Side-chain changes in a minibinder against monothiol glutaredoxin-S11

Target, monothiol glutaredoxin-S11 from flowering plants (Mesangiospermae): MDKVMRMSSEKGVVIFTKSSCCLSYAVQVLFQDLGVNPKIHEIDKDPECREIEKALMRLGCSKPVPAVFIGGKLVGSTNEVMSMHLSSSLVPLVKPYLC

Starting minibinder, 92 residues: SRRAALRAYERIAREVISYPHPNLFVAIFILTFVGKILGISFRRIVRALKRLARKHGVSRSEFREALRIMVRYGYISRREGRELLRRAMKNN

Backbone model:
Amino acid sequence: MDKVMRMSSEKGVVIFTKSSCCLSYAVQVLFQDLGVNPKIHEIDKDPECREIEKALMRLGCSKPVPAVFIGGKLVGSTNEVMSMHLSSSLVPLVKPYLC
Amino acid sequence: SRRAALRAYERIAREVISYPHPNLFVAIFILTFVGKILGISFRRIVRALKRLARKHGVSRSEFREALRIMVRYGYISRREGRELLRRAMKNN
């Protein structure tokens, strides 16, 4: 839990993913298009992968990746992020982290 | 490479379309937006949208609304949006 909380706050936008997760790529492309460079944690390459997965699941991430954090707060996965963008809620949320 | 981009797109499309209860607006957005960014041909994007519509019964109005939003954001032109709608709903 503490590791995930530290990792989720490393940057304005943080994405926990696995190298096999193609939907996380779609999320990354969206943030890059908005002018944000997210911090990517490929948890399948982390020796603590299972502990990270358990922590994400406790936070409500059932799959558990991709898991997107903005400003240190869990926003959700692919559907939630894309839904926020389609409803014009995403840009205001990431605006403090635009360069 | 072009082959790698196509493989990535097809993996994304398969996963999006196979999801049991997708948010259809999100699914349409992903298939179109990622396709455009990866340089996937218009024809292949249409094919993916048809697969989505066939599997989940996507209505014309759902397609139109999602594509209209994409036009508004500048991801596709107004002309591209009309053509995608026309072709994706053809033969469905």

The site covered two largely helical stretches of the target, S20 to D33 and T78 to S88, along with K63 in a loop. The binder's first helix lay against target C22 and L23, its second helix spanned both stretches with hydrophobic side chains, and its fourth helix and the adjoining loop made hydrogen bonds around target H85.

All structures and binding outcomes here were computed, and none was measured at the bench. Each candidate was made from, and compared with, the best design up to that point, called the reference. Changes always refer to binder residues.

1. E15G+I30R altered E15, which lay against target C22 and L23, and I30, which rested on target M82. The candidate ranked far worse than the starting design, and no reliable complex was predicted. Arginine may have brought a charge into a hydrophobic contact, while glycine removed a side chain and may have loosened the first helix.

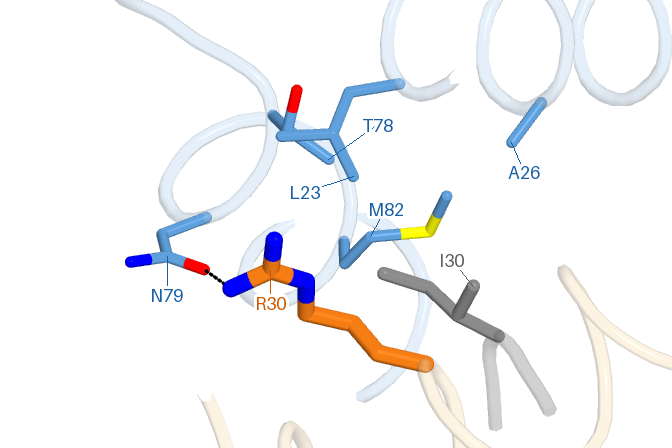
I30R beside target L23, A26, T78, N79 and M82, with the old side chain in gray, the new one in orange and target residues in blue. Throughout, dashed lines are the polar contacts of just the one model drawn; the description keeps to bonds found in a majority of the models.

2. L38F+R72M changed L38, a second-helix contact for target Y25, and R72, a fourth-helix residue with no consistent partner. The pair scored far below the reference and left the binder's placement uncertain. A rigid ring may have fitted poorly against Y25, although the loss of the arginine could also have mattered.

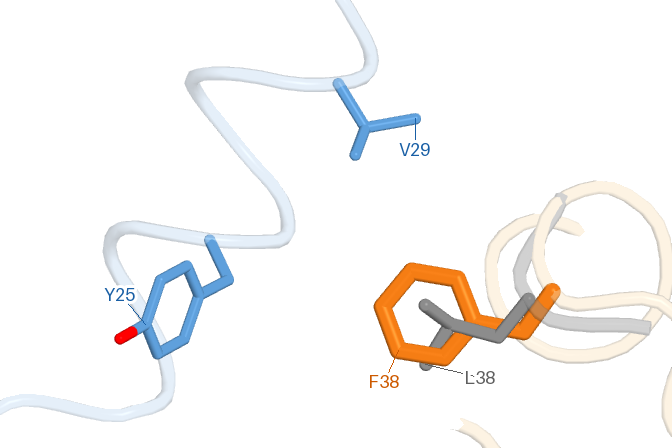
L38F with target Y25 and V29.

3. Y73K replaced a fourth-helix tyrosine that leaned on target H85 and formed hydrogen bonds with the H85 backbone and with S88. This candidate ranked better and became the reference. Lysine preserved those interactions and also reached target L86. Its flexible chain probably lay along the leucine while leaving the amino group free to donate hydrogen bonds.

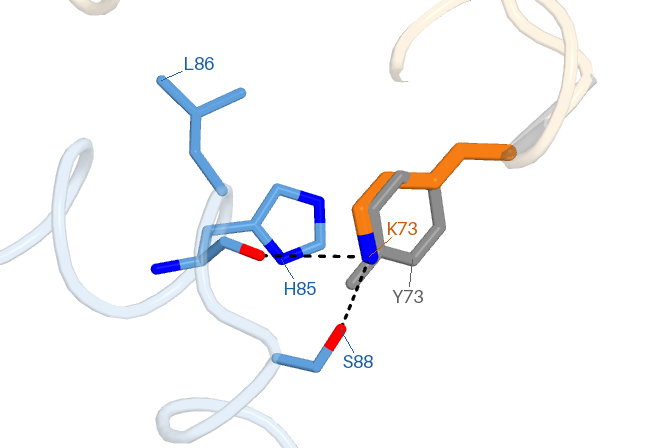
Y73K with target H85, L86 and S88.

4. V26F enlarged a second-helix valine that sat against target N79, M82 and S83. The result was expected to be a far weaker binder, with no dependable bound arrangement. As this was the only change, the likely explanation was that a space suited to valine could not hold a phenyl ring.

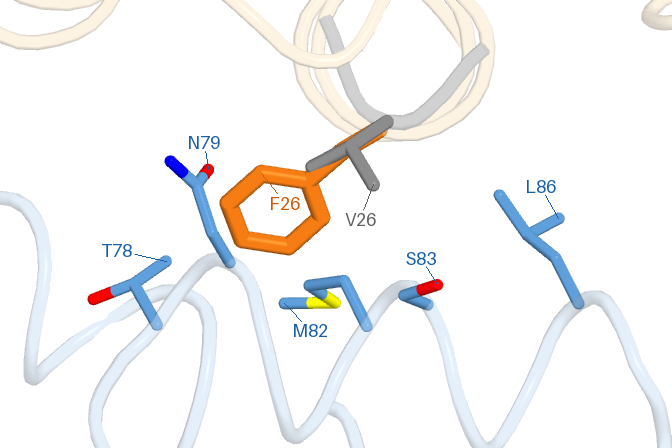
V26F laid onto the earlier design's pose, with target T78, N79, M82, S83 and L86.

5. R11I+E15L made two first-helix residues hydrophobic. R11 had touched target C22 and hydrogen-bonded to the S20 backbone, while E15 had met C22 and L23. The candidate scored below the reference. Binder I11 retained only the C22 contact, and L15 only the L23 contact. The lost hydrogen bond, which an isoleucine side chain cannot make, was a plausible cause, but neither change was tested alone.

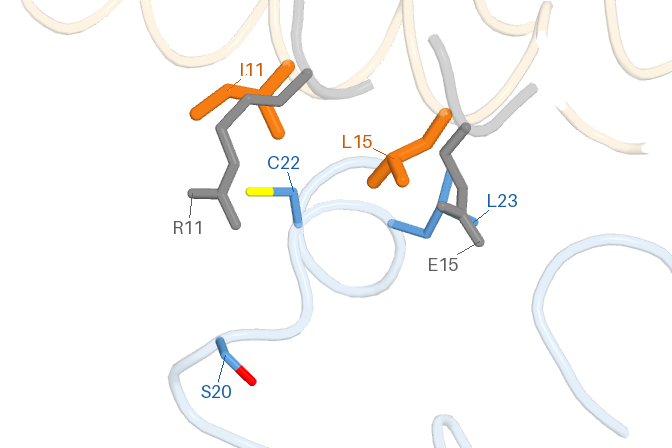
R11I+E15L with target S20, C22 and L23.

6. I30V+L38F shortened the residue on target M82 and enlarged the one on target Y25. It ranked far worse, and its contacts could not be assigned with confidence. The shared outcome with candidate 2 cast suspicion on L38F, though valine may also have left a gap beside M82.

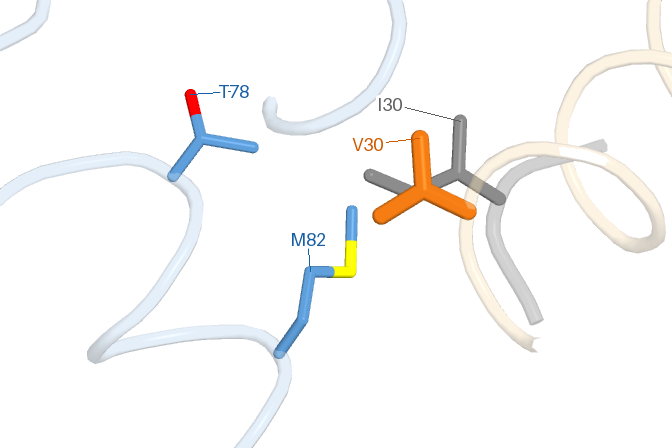
I30V with target T78 and M82.

7. N23T changed a loop residue that only grazed target S83. The candidate scored far below the reference and yielded no trustworthy complex. So slight a contact did not explain the result. Asparagine often shapes turns or caps helices, and here it may have supported the start of the second helix.

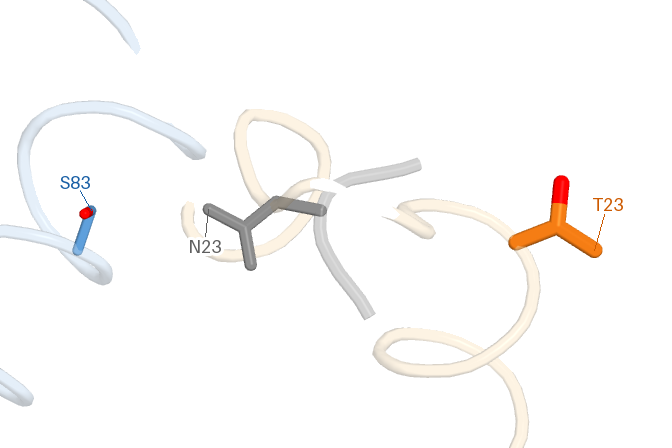
N23T laid onto the earlier design's pose, with target S83.

8. Y75I replaced a loop tyrosine that hydrogen-bonded to target D33 and H85. The ranking was about the same, and the change was not kept. Isoleucine made no steady contact, while elsewhere binder A8 came against target Y25. Either the hydrogen bonds contributed little overall or the new contact offset their loss.

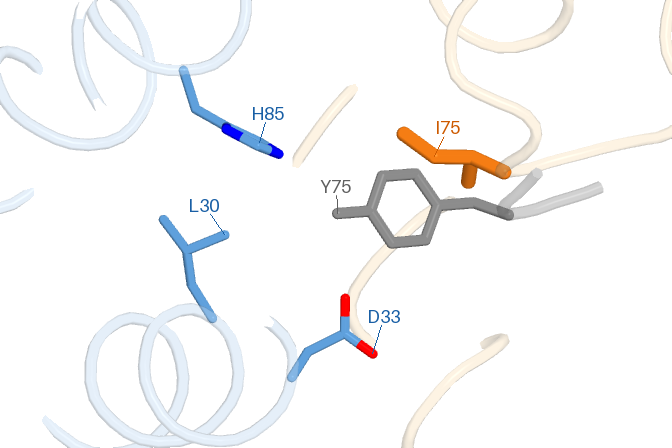
Y75I with target L30, D33 and H85.

9. Y19F+V34E altered a loop tyrosine lying on target K63 and a second-helix valine facing target A26. A far weaker binder was predicted, with no well-defined position on the target. Glutamate seemed the likelier cause, since burying a charge against alanine usually costs more than removing a hydroxyl, but the pair did not separate the effects.

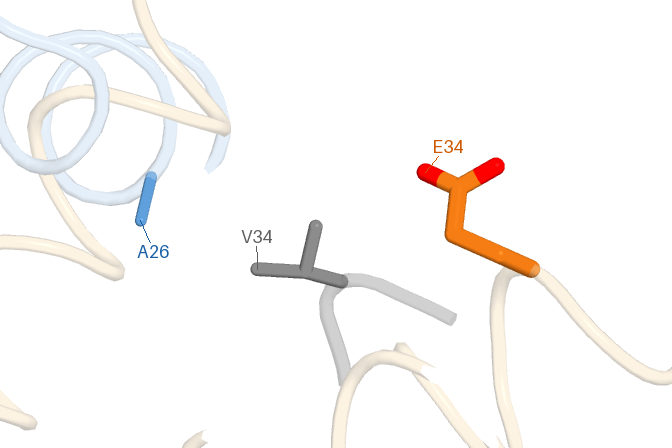
V34E laid onto the earlier design's pose, with target A26.

10. F29Y+I37A changed the ring that met target M82, H85 and L86, and the isoleucine that covered target V29. This combination ranked far worse, and the modelled complex was unreliable. The added hydroxyl may have been buried without a partner, and alanine was probably too short to reach V29.

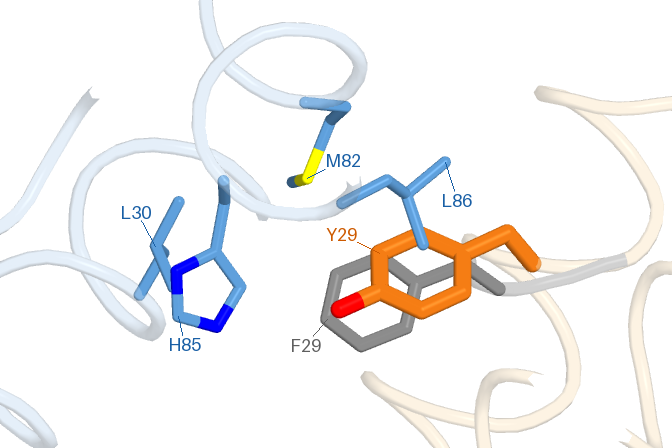
F29Y with target L30, M82, H85 and L86.

11. I12L exchanged a first-helix residue touching target C22 for its isomer. It scored about level with the reference, which stayed in place. Leucine reached target L23 and A26 as well as C22. The position appeared to accept either aliphatic shape, and wider contact alone brought no predicted gain.

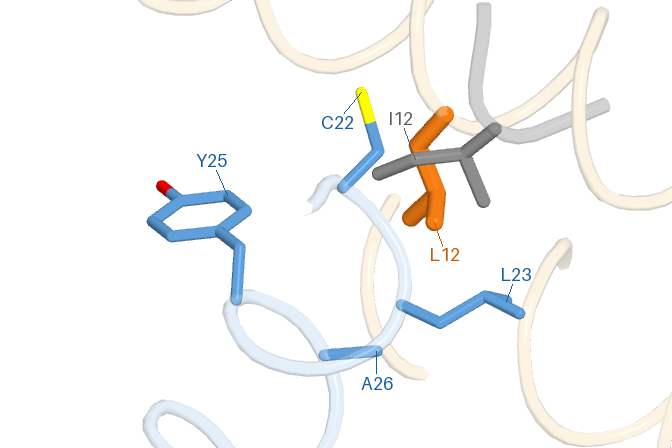
I12L with target C22, L23, Y25 and A26.

12. F29M+I69W replaced the ring on target M82, H85 and L86, together with a fourth-helix isoleucine that brushed L86. The candidate scored far below the reference, without a credible bound structure. Methionine may have filled the space less well than a flat ring, or tryptophan may have crowded the area around L86.

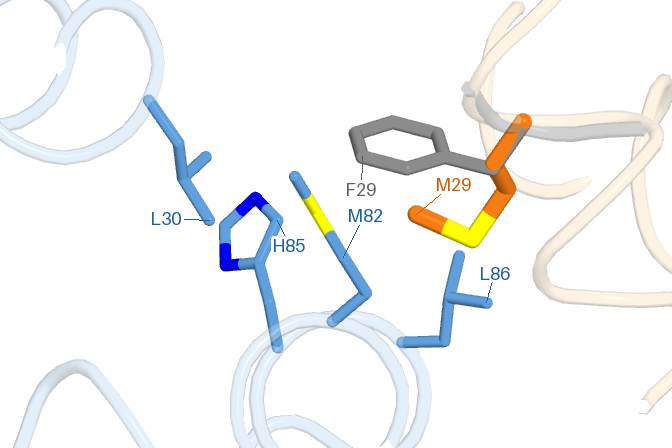
F29M laid onto the earlier design's pose, with target L30, M82, H85 and L86.

13. I12F+K73Y enlarged the residue on target C22 and restored tyrosine where lysine engaged target H85, L86 and S88. It ranked far worse, and no binding mode emerged clearly. Candidate 3 had already favored lysine, but the starting design formed a defined complex with tyrosine, so the bulk of F12 probably added to the loss.

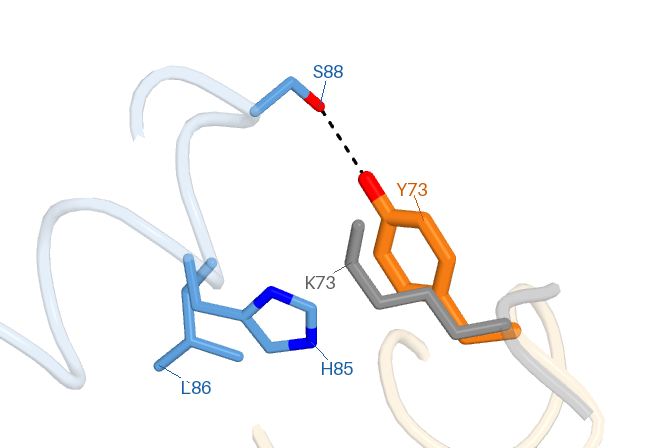
K73Y with target H85, L86 and S88.

14. A8L+L67F changed one residue in the first helix and one in the fourth, neither in steady contact with the target. The candidate ranked far better and became the reference, with K73 retained. L8 now lay against target Y25, while F67 still had no consistent partner. Binder F29 also gained target L30, and binder V34 gained Y25. Fuller hydrophobic cover of Y25 was a likely reason, although F67 may have helped from within the binder's fold.

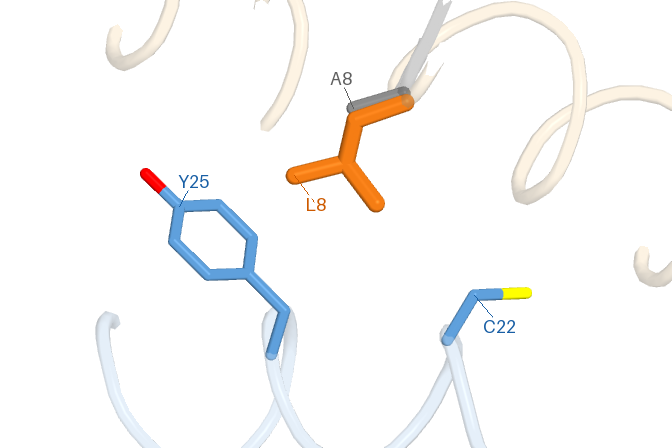
A8L with target C22 and Y25.

15. E15Y+K73L replaced the glutamate on target C22 and L23 and the lysine that engaged target H85, L86 and S88. It was expected to be a weaker binder than the new reference. Y15 touched only L23 and L73 only L86, although binder I69 also settled against L86. The missing hydrogen bonds to the H85 backbone and S88 probably contributed, with the share due to Y15 unresolved.

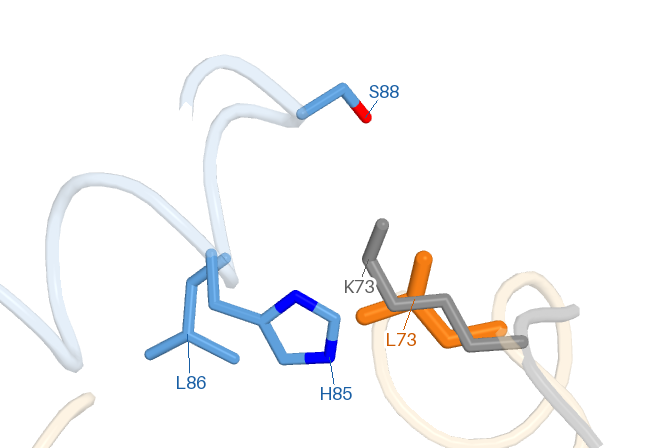
K73L with target H85, L86 and S88.

16. Y19E+F25L changed the loop tyrosine, by now only skimming target K63 and N79, and a second-helix phenylalanine in marginal contact with target L86. The candidate scored above the reference, and both changes were kept. E19 remained at the fringe of K63 and L25 at the fringe of L86, while binder I69 closed against L86. That last contact had also appeared in candidate 15, so the contacts offered no clear explanation. Attraction between glutamate and K63, or easier packing around the smaller leucine, may have helped.

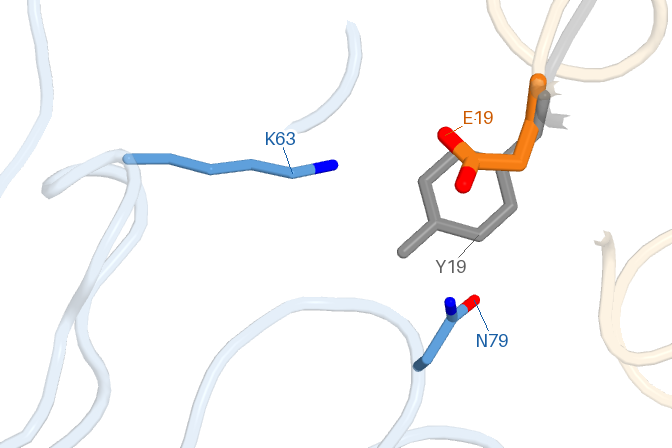
Y19E with target K63 and N79.

Candidate 16 was the best design overall. It carried A8L+Y19E+F25L+L67F+Y73K, ranked far better than the start and had a confidently predicted interface.

Final sequence: SRRAALRLYERIAREVISEPHPNLLVAIFILTFVGKILGISFRRIVRALKRLARKHGVSRSEFREAFRIMVRKGYISRREGRELLRRAMKNN

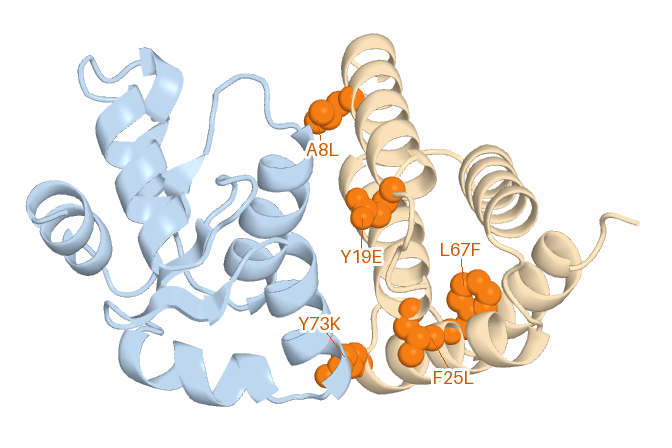
The whole final complex, with the target in pale blue, the binder in pale orange and side chains that differ from the start as orange spheres.

Against this target, the predictions favored a hydrophobic helix face with closely matched side-chain sizes. Binder V26 and I30 met target M82, the F29 ring bridged target L30, M82, H85 and L86, and binder F33 and I37 covered the area around target V29. Aliphatic residues at binder positions 8, 12, 34 and 38 gathered around target Y25, and binder I69 rested on target L86. At the edges, the preferred designs had long hydrogen-bond donors: R11 for the target S20 backbone, and K73 for the target H85 backbone and S88. They also kept E15 beside target L23, whereas the hydrogen bonds of Y75 appeared dispensable.

The predictions most clearly disfavored phenylalanine at binder position 26 and threonine in place of N23. Paired changes suggested, less firmly, avoiding charges at 30 and 34, large rings at 12, 38 and 69, shorter side chains at 30 and 37, substitutes for E15 or F29, and purely hydrophobic residues at 11 and 73.